# Reshaping a minibinder for the large T antigen helicase domain

Target, the SF3 helicase domain of large T antigen from B-lymphotropic polyomavirus: NSWDVFQNILQLITTSQPKKRNVLIKGPINSGKTTLASAFMHFFDGKALNINCPADKLSFELGCAIDQFCVLLDDVKGQITLNKHLQPGQGVNNLDNLRDHLDGTIKVNLEKKHVNKRSQIFPPVIMTMNEYLLPPTIGVRFALHLHLKPKAYLKQSLEKS

Starting design, a 63-residue minibinder: QMSKKYRKQLKKSLDMIKAFEEIRENHPDLSDEELRKKKLKAMKKMGPSGKQLAEYLESFFSN

Folding the sequences together gives this model.
């Protein structure tokens, strides 16, 4: 079971089929989710992005995805209940602006520091988050939902990421 | 338009997938644990990042 999950991550990111390419890893603090995601990102030579930012900075973060094999949306912040008291520009709310990016079927405009503008399909995404609620419209864009729990097997790899 | 770097990474990833498929196809009588060990060994031959990923996964499956 666990091995099949890791093979599935490799397959999804590598083949990057529309609607069958993005991976969500949820778990509490010390579940190893960031360590797992980082191991795959090192293998894929991918890029980590921070979308826990004000909405006006989001487009420049997304521009860092230009020419990347895959991207990591690490530690996306949200709320226990959907949208209650969530501040503008916080992680889960920024995901509403990313439905086209996450689809894998639509070219999106990416801009990096006013140097390059490019229209391209956004790369496949690995996303990590704590046990926050995720709107269904965003959840359907992730082909694999992995829920990790704190386990002893992750102690020696719980450095930081 | 794919860069040379992108094509290299794609080939590396596809080679790993192919190796896993060949291991399962060539060893239909092995247990899941025996297949896993063979797949981990193959990953370690796929450069430093493959070795690092394999070592992480070994700790994940340690009994």
């Amino acid at each position: 079971n666990s091995w099949d999950v890791f093979q599935n991550i490799l397959q999804l990111i590598t083949t990057s089929q529309p609607k069958k390419r993005n991976v969500l890893i949820k778990g509490p603090i010390n579940s190893g989710k960031t360590t797992l995601a980082s191991a795959f990102m090192h293998f894929f030579d991918g890029k980590a992005l921070n979308i826990n930012c004000p909405a006006d900075k989001l487009s420049f973060e997304l521009g860092c995805a230009i020419d990347q094999f895959c991207v990591l949306l690490d530690d996306v912040k949200g709320q226990i209940t959907l949208n209650k008291h969530l501040q503008p520009g916080q992680g889960v709310n920024n995901l509403d602006n990313l439905r086209d990016h996450l689809d894998g079927t639509i070219k999106v405009n990416l801009e990096k520091k006013h140097v390059n503008k490019r229209s391209q399909i956004f790369p496949p995404v690995i996303m990590t988050m704590n046990e926050y609620l995720l709107p269904p419209t965003i959840g359907v864009r992730f082909a694999l939902h992995l829920h990790l729990k704190p386990k002893a097997y992750l102690k020696q790899s719980l450095e930081k990421s | 338009q794919m860069s040379k770097k992108y094509r290299k990474q794609l080939k590396k990833s596809l080679d790993m997938i192919k190796a896993f498929e060949e291991i399962r196809e060539n060893h239909p009588d092995l247990s899941d644990e025996e297949l896993r060990k063979k797949k981990l060994k193959a990953m370690k031959k796929m450069g430093p990042s493959g070795k690092q990923l394999a070592e992480y996964l070994e700790s994940f499956f340690s009994n």

The site is largely hydrophobic. One target helix presents Trp3, Phe6, Leu10 and Thr14, and another presents Leu36, Ala39, His42, Phe43 and Phe44, with Asp45 and Phe69 in nearby loops. The binder meets this surface with three helices. Every structure and binding effect described here is computed, not measured. Each variant is built on the best design so far, called the template, and compared with it.

## Arg36Met

What happens when Arg36Met removes a charge from binder helix 2?

Result: Predicted binding is about the same, and the template stays. Methionine rests against target Trp3 as arginine does, suggesting that this contact needs no charge. Binder Asp32 also gains a hydrogen bond to target Asn1.

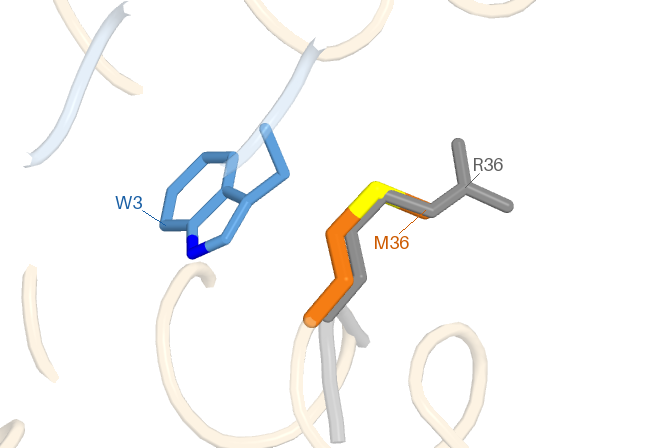
Arg36Met beside target Trp3, with the old side chain gray, the new one orange and the target blue. The close-ups each come from a single predicted structure, whose polar contacts are dashed; some don't hold up in repeat predictions, and the text doesn't count them.

## Ser59Val

How does Ser59Val, in helix 3, affect the complex?

Result: Its predicted stability is essentially unchanged, so serine remains. Serine only grazes target Tyr153 and Ser157, and valine finds no lasting contact. Elsewhere, binder Phe60 reaches target Lys151 while binder Leu57 leaves target Trp3.

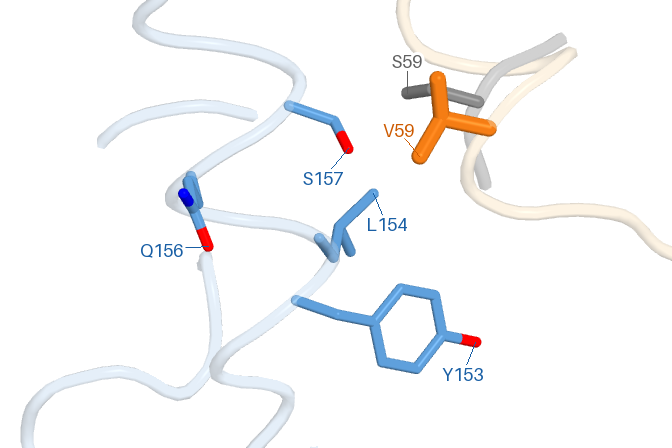
Ser59Val with target Tyr153, Leu154, Gln156 and Ser157.

## Gln9Glu

What does Gln9Glu do in helix 1?

Result: Predicted binding is weaker, and the mutation is dropped. Glutamine donates a hydrogen bond to the backbone of target Phe43. Glutamate still touches target Phe44 and Phe69, but loses that bond and brings a negative charge close to target Asp45. Repulsion is a likely cause.

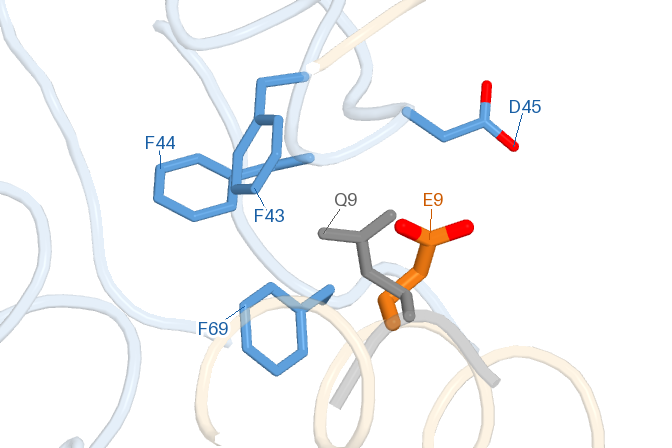
Gln9Glu with target Phe43, Phe44, Asp45 and Phe69.

## Leu10Glu/Ser13Thr

How does the helix 1 pair Leu10Glu/Ser13Thr fare?

Result: It is predicted to destabilize the complex and is not kept. Threonine keeps serine's contact with target Thr14, adds a hydrogen bond to it, and reaches target Phe43, Phe44 and Phe69. Glutamate replaces leucine against target Phe69. Placing a charge on that nonpolar ring may outweigh the gains, though neither mutation is tested alone.

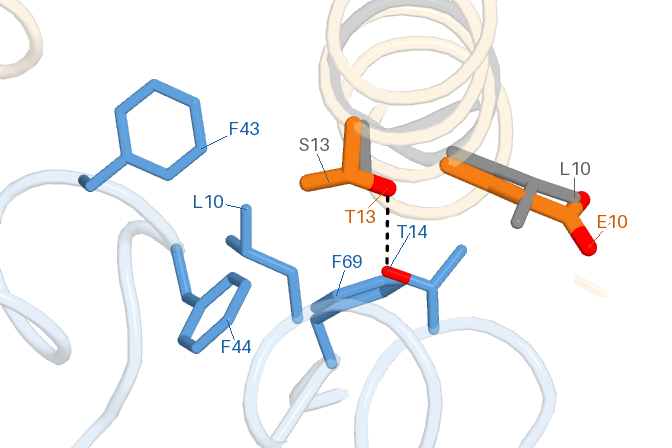
Leu10Glu/Ser13Thr with target Leu10, Thr14, Phe43, Phe44 and Phe69.

## Lys12Arg/Leu57His

What follows from Lys12Arg/Leu57His, in helices 1 and 3?

Result: Predicted binding is much weaker, so the template stands. Arginine reproduces lysine's packing and backbone hydrogen bond at target Phe43. Histidine takes leucine's place against target Trp3 and Phe6, while binder Arg36 and Phe61 lose touch with that tryptophan. A polar ring in this hydrophobic patch is the likelier culprit, although the pair leaves that unproven.

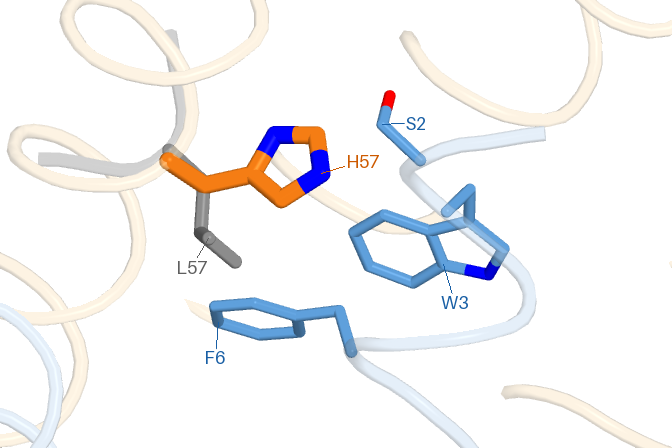
Leu57His with target Ser2, Trp3 and Phe6.

## Met16Leu

Does Met16Leu, in helix 1, make a difference?

Result: Predicted binding hardly changes, and methionine stays. Both side chains lie against target Leu10 and Phe43, so a similarly sized hydrophobic residue appears to serve equally well. Binder Met46 also comes into contact with target Phe43.

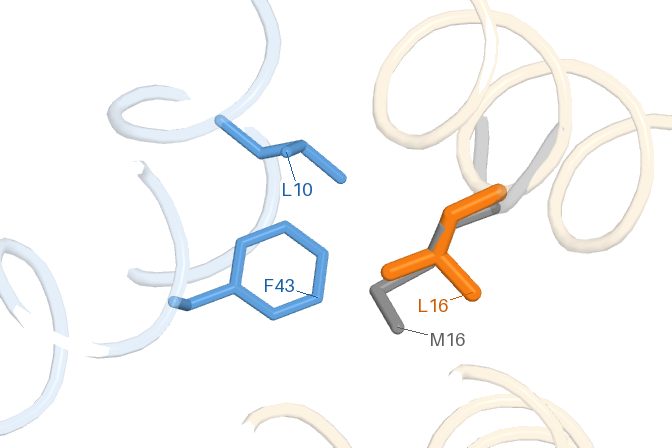
Met16Leu with target Leu10 and Phe43.

## Tyr56Phe

What if Tyr56Phe removes a hydroxyl from helix 3?

Result: The complex is predicted to be about as stable, and tyrosine is retained. Either ring covers target Thr35, Leu36 and Ala39, which suggests that the hydroxyl adds little.

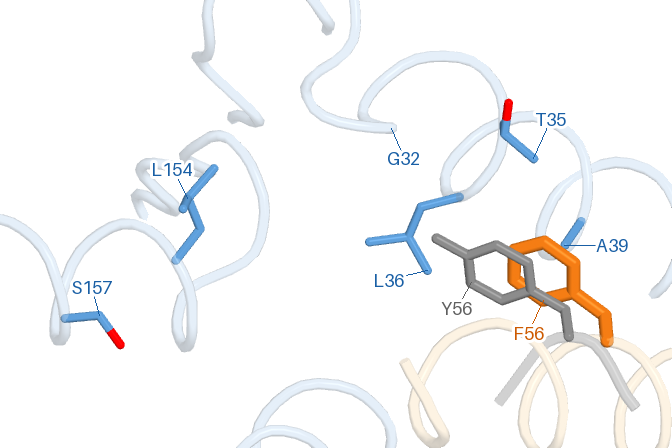
Tyr56Phe with target residues including Thr35, Leu36 and Ala39.

## Lys5His/Leu10Phe

How does the complex respond to Lys5His/Leu10Phe in helix 1?

Result: The pair is predicted to destabilize it greatly and is discarded. Lysine's salt bridge to target Asp45 gives way to histidine packing and a backbone hydrogen bond. Phenylalanine keeps leucine's contact with target Phe69 and extends to target Thr14, which binder Leu14 no longer touches. Binder Gln9 also loses its bond to target Phe43. The lost charge, crowding by the larger ring, or both could be responsible.

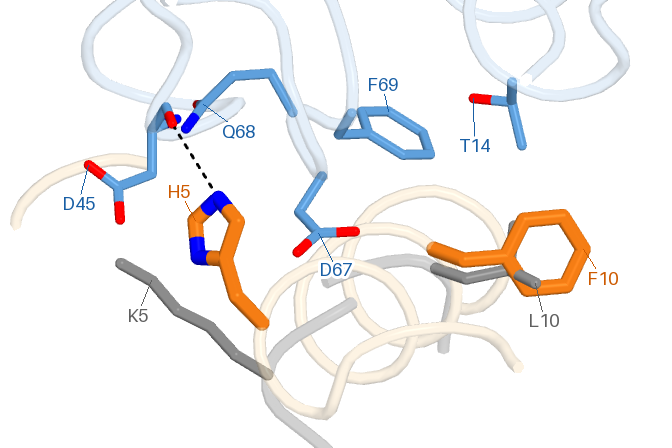
Lys5His/Leu10Phe with target Thr14, Asp45, Asp67, Gln68 and Phe69.

## Gln9Ala

What does shortening a helix 1 side chain with Gln9Ala do?

Result: Predicted binding stays level, and the template is unchanged. Alanine keeps target Phe69 but gives up target Phe44 and the hydrogen bond to target Phe43. Binder Lys5 trades its salt bridge for packing on target Asp45 and a hydrogen bond to target Gln68. Glutamine's bond thus seems dispensable, supporting charge as the problem in Gln9Glu.

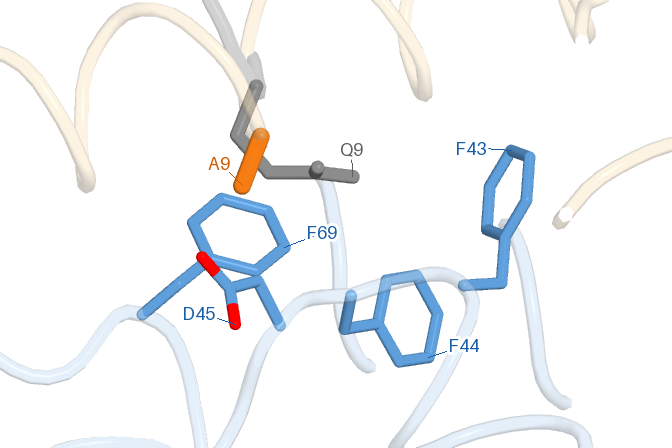
Gln9Ala with target Phe43, Phe44, Asp45 and Phe69.

## Phe20Asn

What is the effect of Phe20Asn, farther along helix 1?

Result: Binding is predicted to be weaker, so phenylalanine stays. Its ring spans target Trp3, Gln7 and Leu10, whereas asparagine offers only a hydrogen bond to Gln7, and binder Lys39 loses its own bond to that residue. The new polar contact apparently cannot replace the hydrophobic cover.

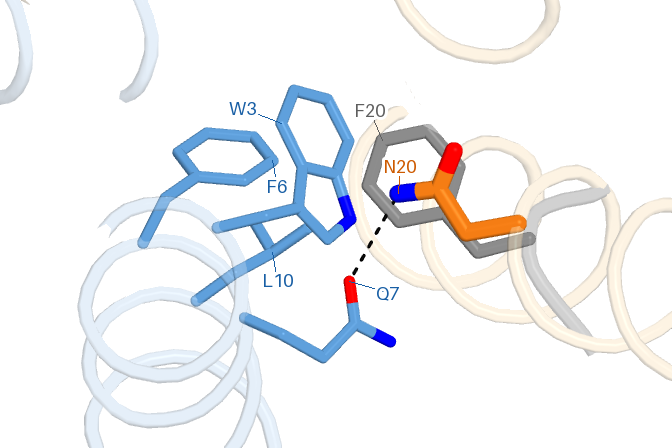
Phe20Asn with target Trp3, Phe6, Gln7 and Leu10.

## Ser13Phe/Phe61Leu

What comes of Ser13Phe/Phe61Leu, in helices 1 and 3?

Result: Predicted binding is far weaker, and neither mutation is kept. Phenylalanine at 13 reaches beyond target Thr14 to target Leu10, Phe43, Phe44 and Phe69, but binder Gln9 and Lys12 lose their hydrogen bonds to the Phe43 backbone. Leucine at 61 preserves the contacts with target Ser2 and Trp3 and adds Asn1. Bulk at 13 may disturb the seating of helix 1, though losing the ring at 61 could also matter.

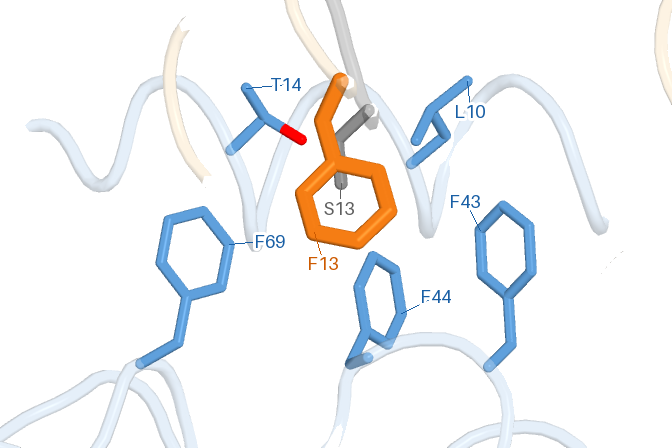
Ser13Phe with target Leu10, Thr14, Phe43, Phe44 and Phe69.

## Ser49Arg

How does Ser49Arg, in helix 3, fare?

Result: Predicted binding is stronger, and this variant becomes the template. Serine scarcely reaches target His42 and Phe43. Arginine lies along both and forms a salt bridge with target Asp45, so its length and charge probably explain the gain. This comes despite binder Lys12 losing its hydrogen bond to target Phe43 and binder Met43 leaving target Trp3.

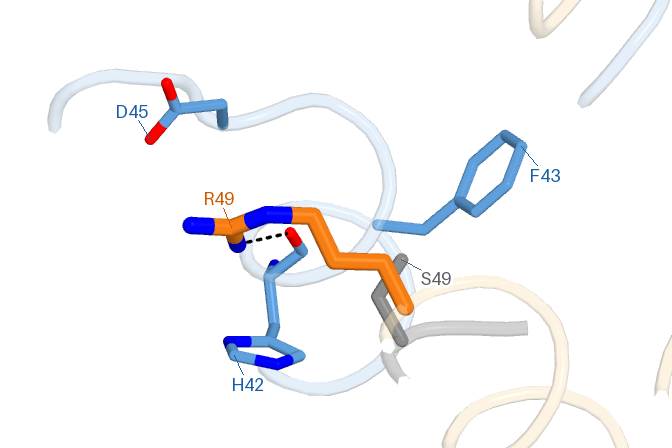
Ser49Arg with target His42, Phe43 and Asp45.

## Gln52His/Phe60Trp

What does Gln52His/Phe60Trp do in the same helix?

Result: The pair is predicted to stabilize the complex and joins Arg49 in the template. Histidine stays against target His42 but lacks glutamine's hydrogen bond to it. Phenylalanine at 60 touches target Phe6 in the preceding template, and tryptophan extends that contact to target Leu148 and Gln156. The broader ring plausibly supplies the gain, but no variant isolates it.

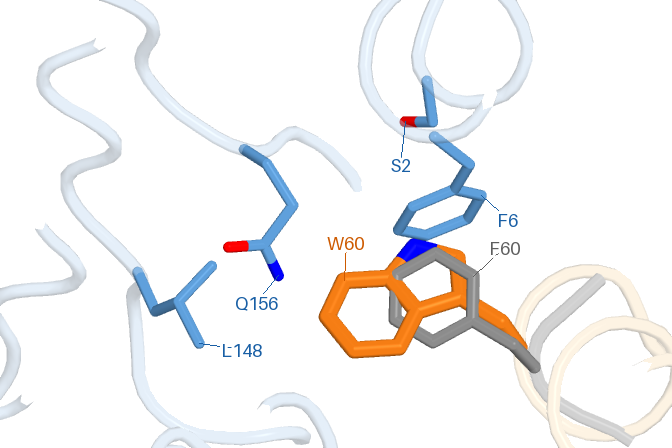
Phe60Trp with target Ser2, Phe6, Leu148 and Gln156.

## Leu10Ala/Ser13Val

Does Leu10Ala/Ser13Val, in helix 1, shift the balance?

Result: Predicted binding is comparable, and the pair is not adopted. Alanine still touches target Phe69, and valine adds target Phe43 to serine's contact with target Thr14. Binder Gln9 moves its hydrogen bond to the backbone of target Phe44, and binder Lys12 leaves target Phe43. Compact nonpolar residues seem acceptable here, at least together.

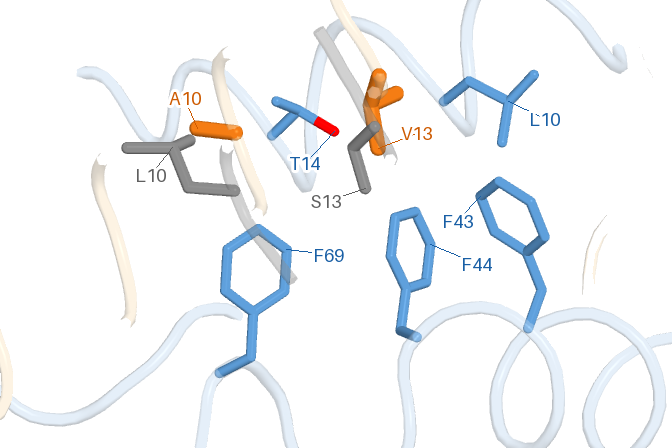
Leu10Ala/Ser13Val with target Leu10, Thr14, Phe43, Phe44 and Phe69.

## Lys39Gln

What happens with Lys39Gln in helix 2?

Result: The predicted effect is neutral, so lysine remains. Glutamine keeps the packing on target Trp3 and the hydrogen bond to target Gln7, and adds a bond to Trp3. Binder Arg24 gains a salt bridge with target Asp4, while binder Arg49 loses packing on target Asp45. The extra polar contacts bring no evident benefit.

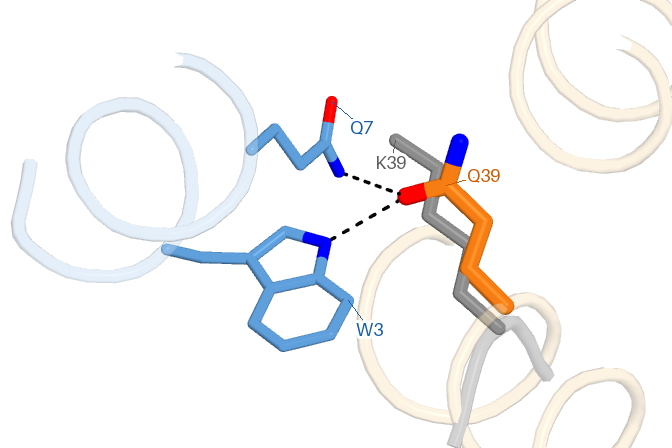
Lys39Gln with target Trp3 and Gln7.

## Tyr6Leu/Gln9Val

How does Tyr6Leu/Gln9Val, early in helix 1, affect binding?

Result: Predicted binding is much as before, and the template holds. Leucine keeps tyrosine's contact with target Phe69 and adds target Asp67 and Gln68. Valine touches target Phe44 and Phe69 without glutamine's backbone hydrogen bond, while binder Ser13 gains a bond to target Thr14. As with alanine, position 9 appears to tolerate an uncharged replacement.

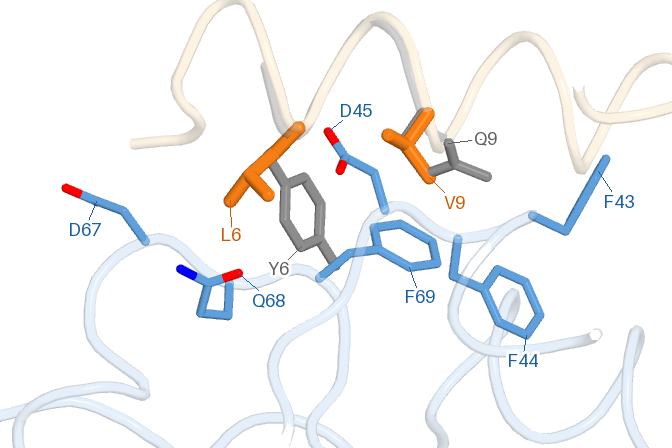
Tyr6Leu/Gln9Val with target residues including Phe44, Asp67, Gln68 and Phe69.

## Met16Gln

What if Met16Gln places an amide in helix 1?

Result: The mutation is predicted to destabilize the complex sharply and is rejected. Glutamine meets target Leu10 and Phe43 just as methionine does, but binder Lys12 loses target Phe43 and binder Leu57 loses target Trp3. Since leucine is tolerated here, the likely cost is taking a polar amide out of water and setting it against nonpolar side chains.

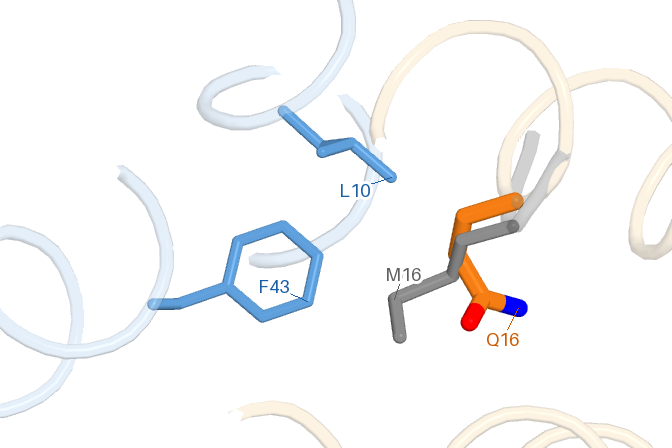
Met16Gln with target Leu10 and Phe43.

## Ser13His/Met16Trp

What do the rings introduced by Ser13His/Met16Trp do in helix 1?

Result: Predicted binding is much weaker, and the template is retained. Histidine spreads from target Thr14 onto target Phe43, Phe44 and Phe69. Tryptophan keeps methionine's contact with target Phe43 but misses target Leu10, and binder Gln9 and Lys12 lose their contacts with Phe43. The rings may be too large for this face of the helix, although their separate effects are unknown.

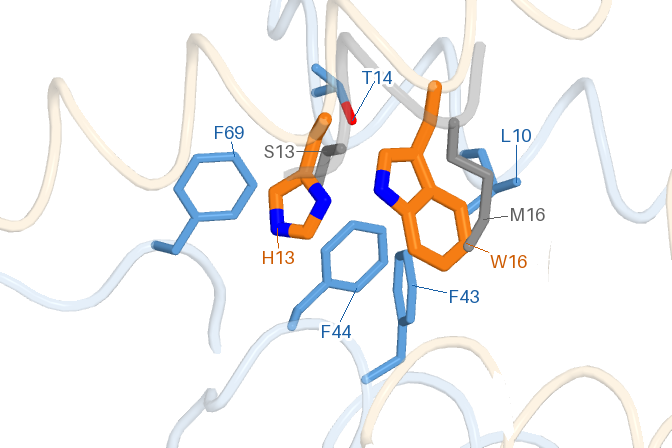
Ser13His/Met16Trp with target Leu10, Thr14, Phe43, Phe44 and Phe69.

## Lys12Tyr/His52Asp

How does Lys12Tyr/His52Asp, in helices 1 and 3, compare with the template?

Result: Predicted stability is about equal, so the pair is left out. Tyrosine rests on target Phe43 as lysine does. Aspartate keeps the contact with target His42 and adds a hydrogen bond, while binder Arg49 loses packing on target Asp45. Histidine at 52 therefore seems inessential, unless the mutations offset each other.

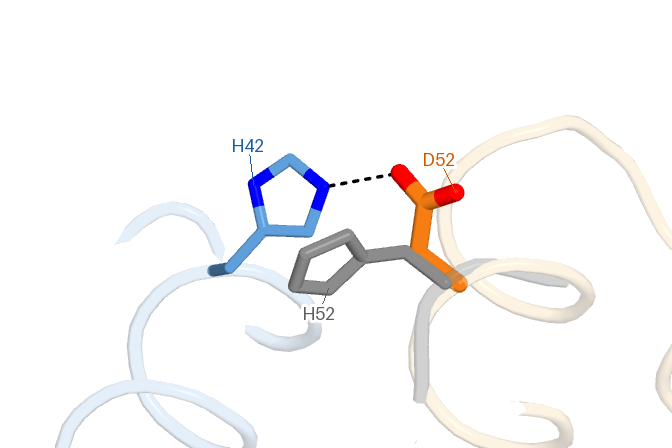
His52Asp with target His42.

## The final design: Ser49Arg/Gln52His/Phe60Trp

The best design carries Ser49Arg/Gln52His/Phe60Trp, all in helix 3. Its predicted binding is stronger than that of the starting design, and its interface is modelled with confidence.

Final sequence: QMSKKYRKQLKKSLDMIKAFEEIRENHPDLSDEELRKKKLKAMKKMGPRGKHLAEYLESWFSN

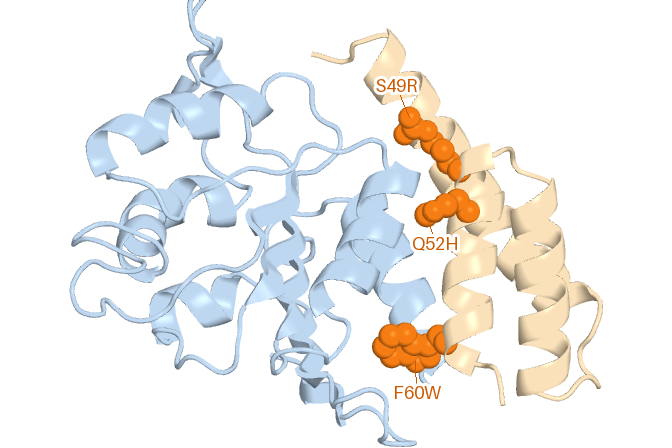
The final complex, with the target pale blue, the binder pale orange and the side chains of Ser49Arg/Gln52His/Phe60Trp as orange spheres.

## What does this target want from a binder?

The predictions favor a hydrophobic core: methionine or leucine at binder position 16 against target Leu10 and Phe43, phenylalanine at 20 across target Trp3 and Leu10, and leucine at 57 against target Trp3 and Phe6. Binder Ile17 and Leu53 fill out this core but are untested, and position 56 accepts tyrosine or phenylalanine. Around the core, the predictions favor arginine at 49, reaching target Asp45, and tryptophan at 60, reaching target Leu148, although the latter's gain is seen only together with histidine at 52.

They disfavor polar replacements at binder positions 16 and 20, and a negative charge at 9 beside target Asp45. Paired mutations also caution, less firmly, against histidine at 5 or 57, glutamate or phenylalanine at 10, tryptophan at 16, and rings at 13, where serine or valine fits. Positions 6, 12, 36, 39, 52 and 59 appear more forgiving. Overall, the predictions favor side chains that match the local size, polarity and charge of the target over those that simply touch more of it.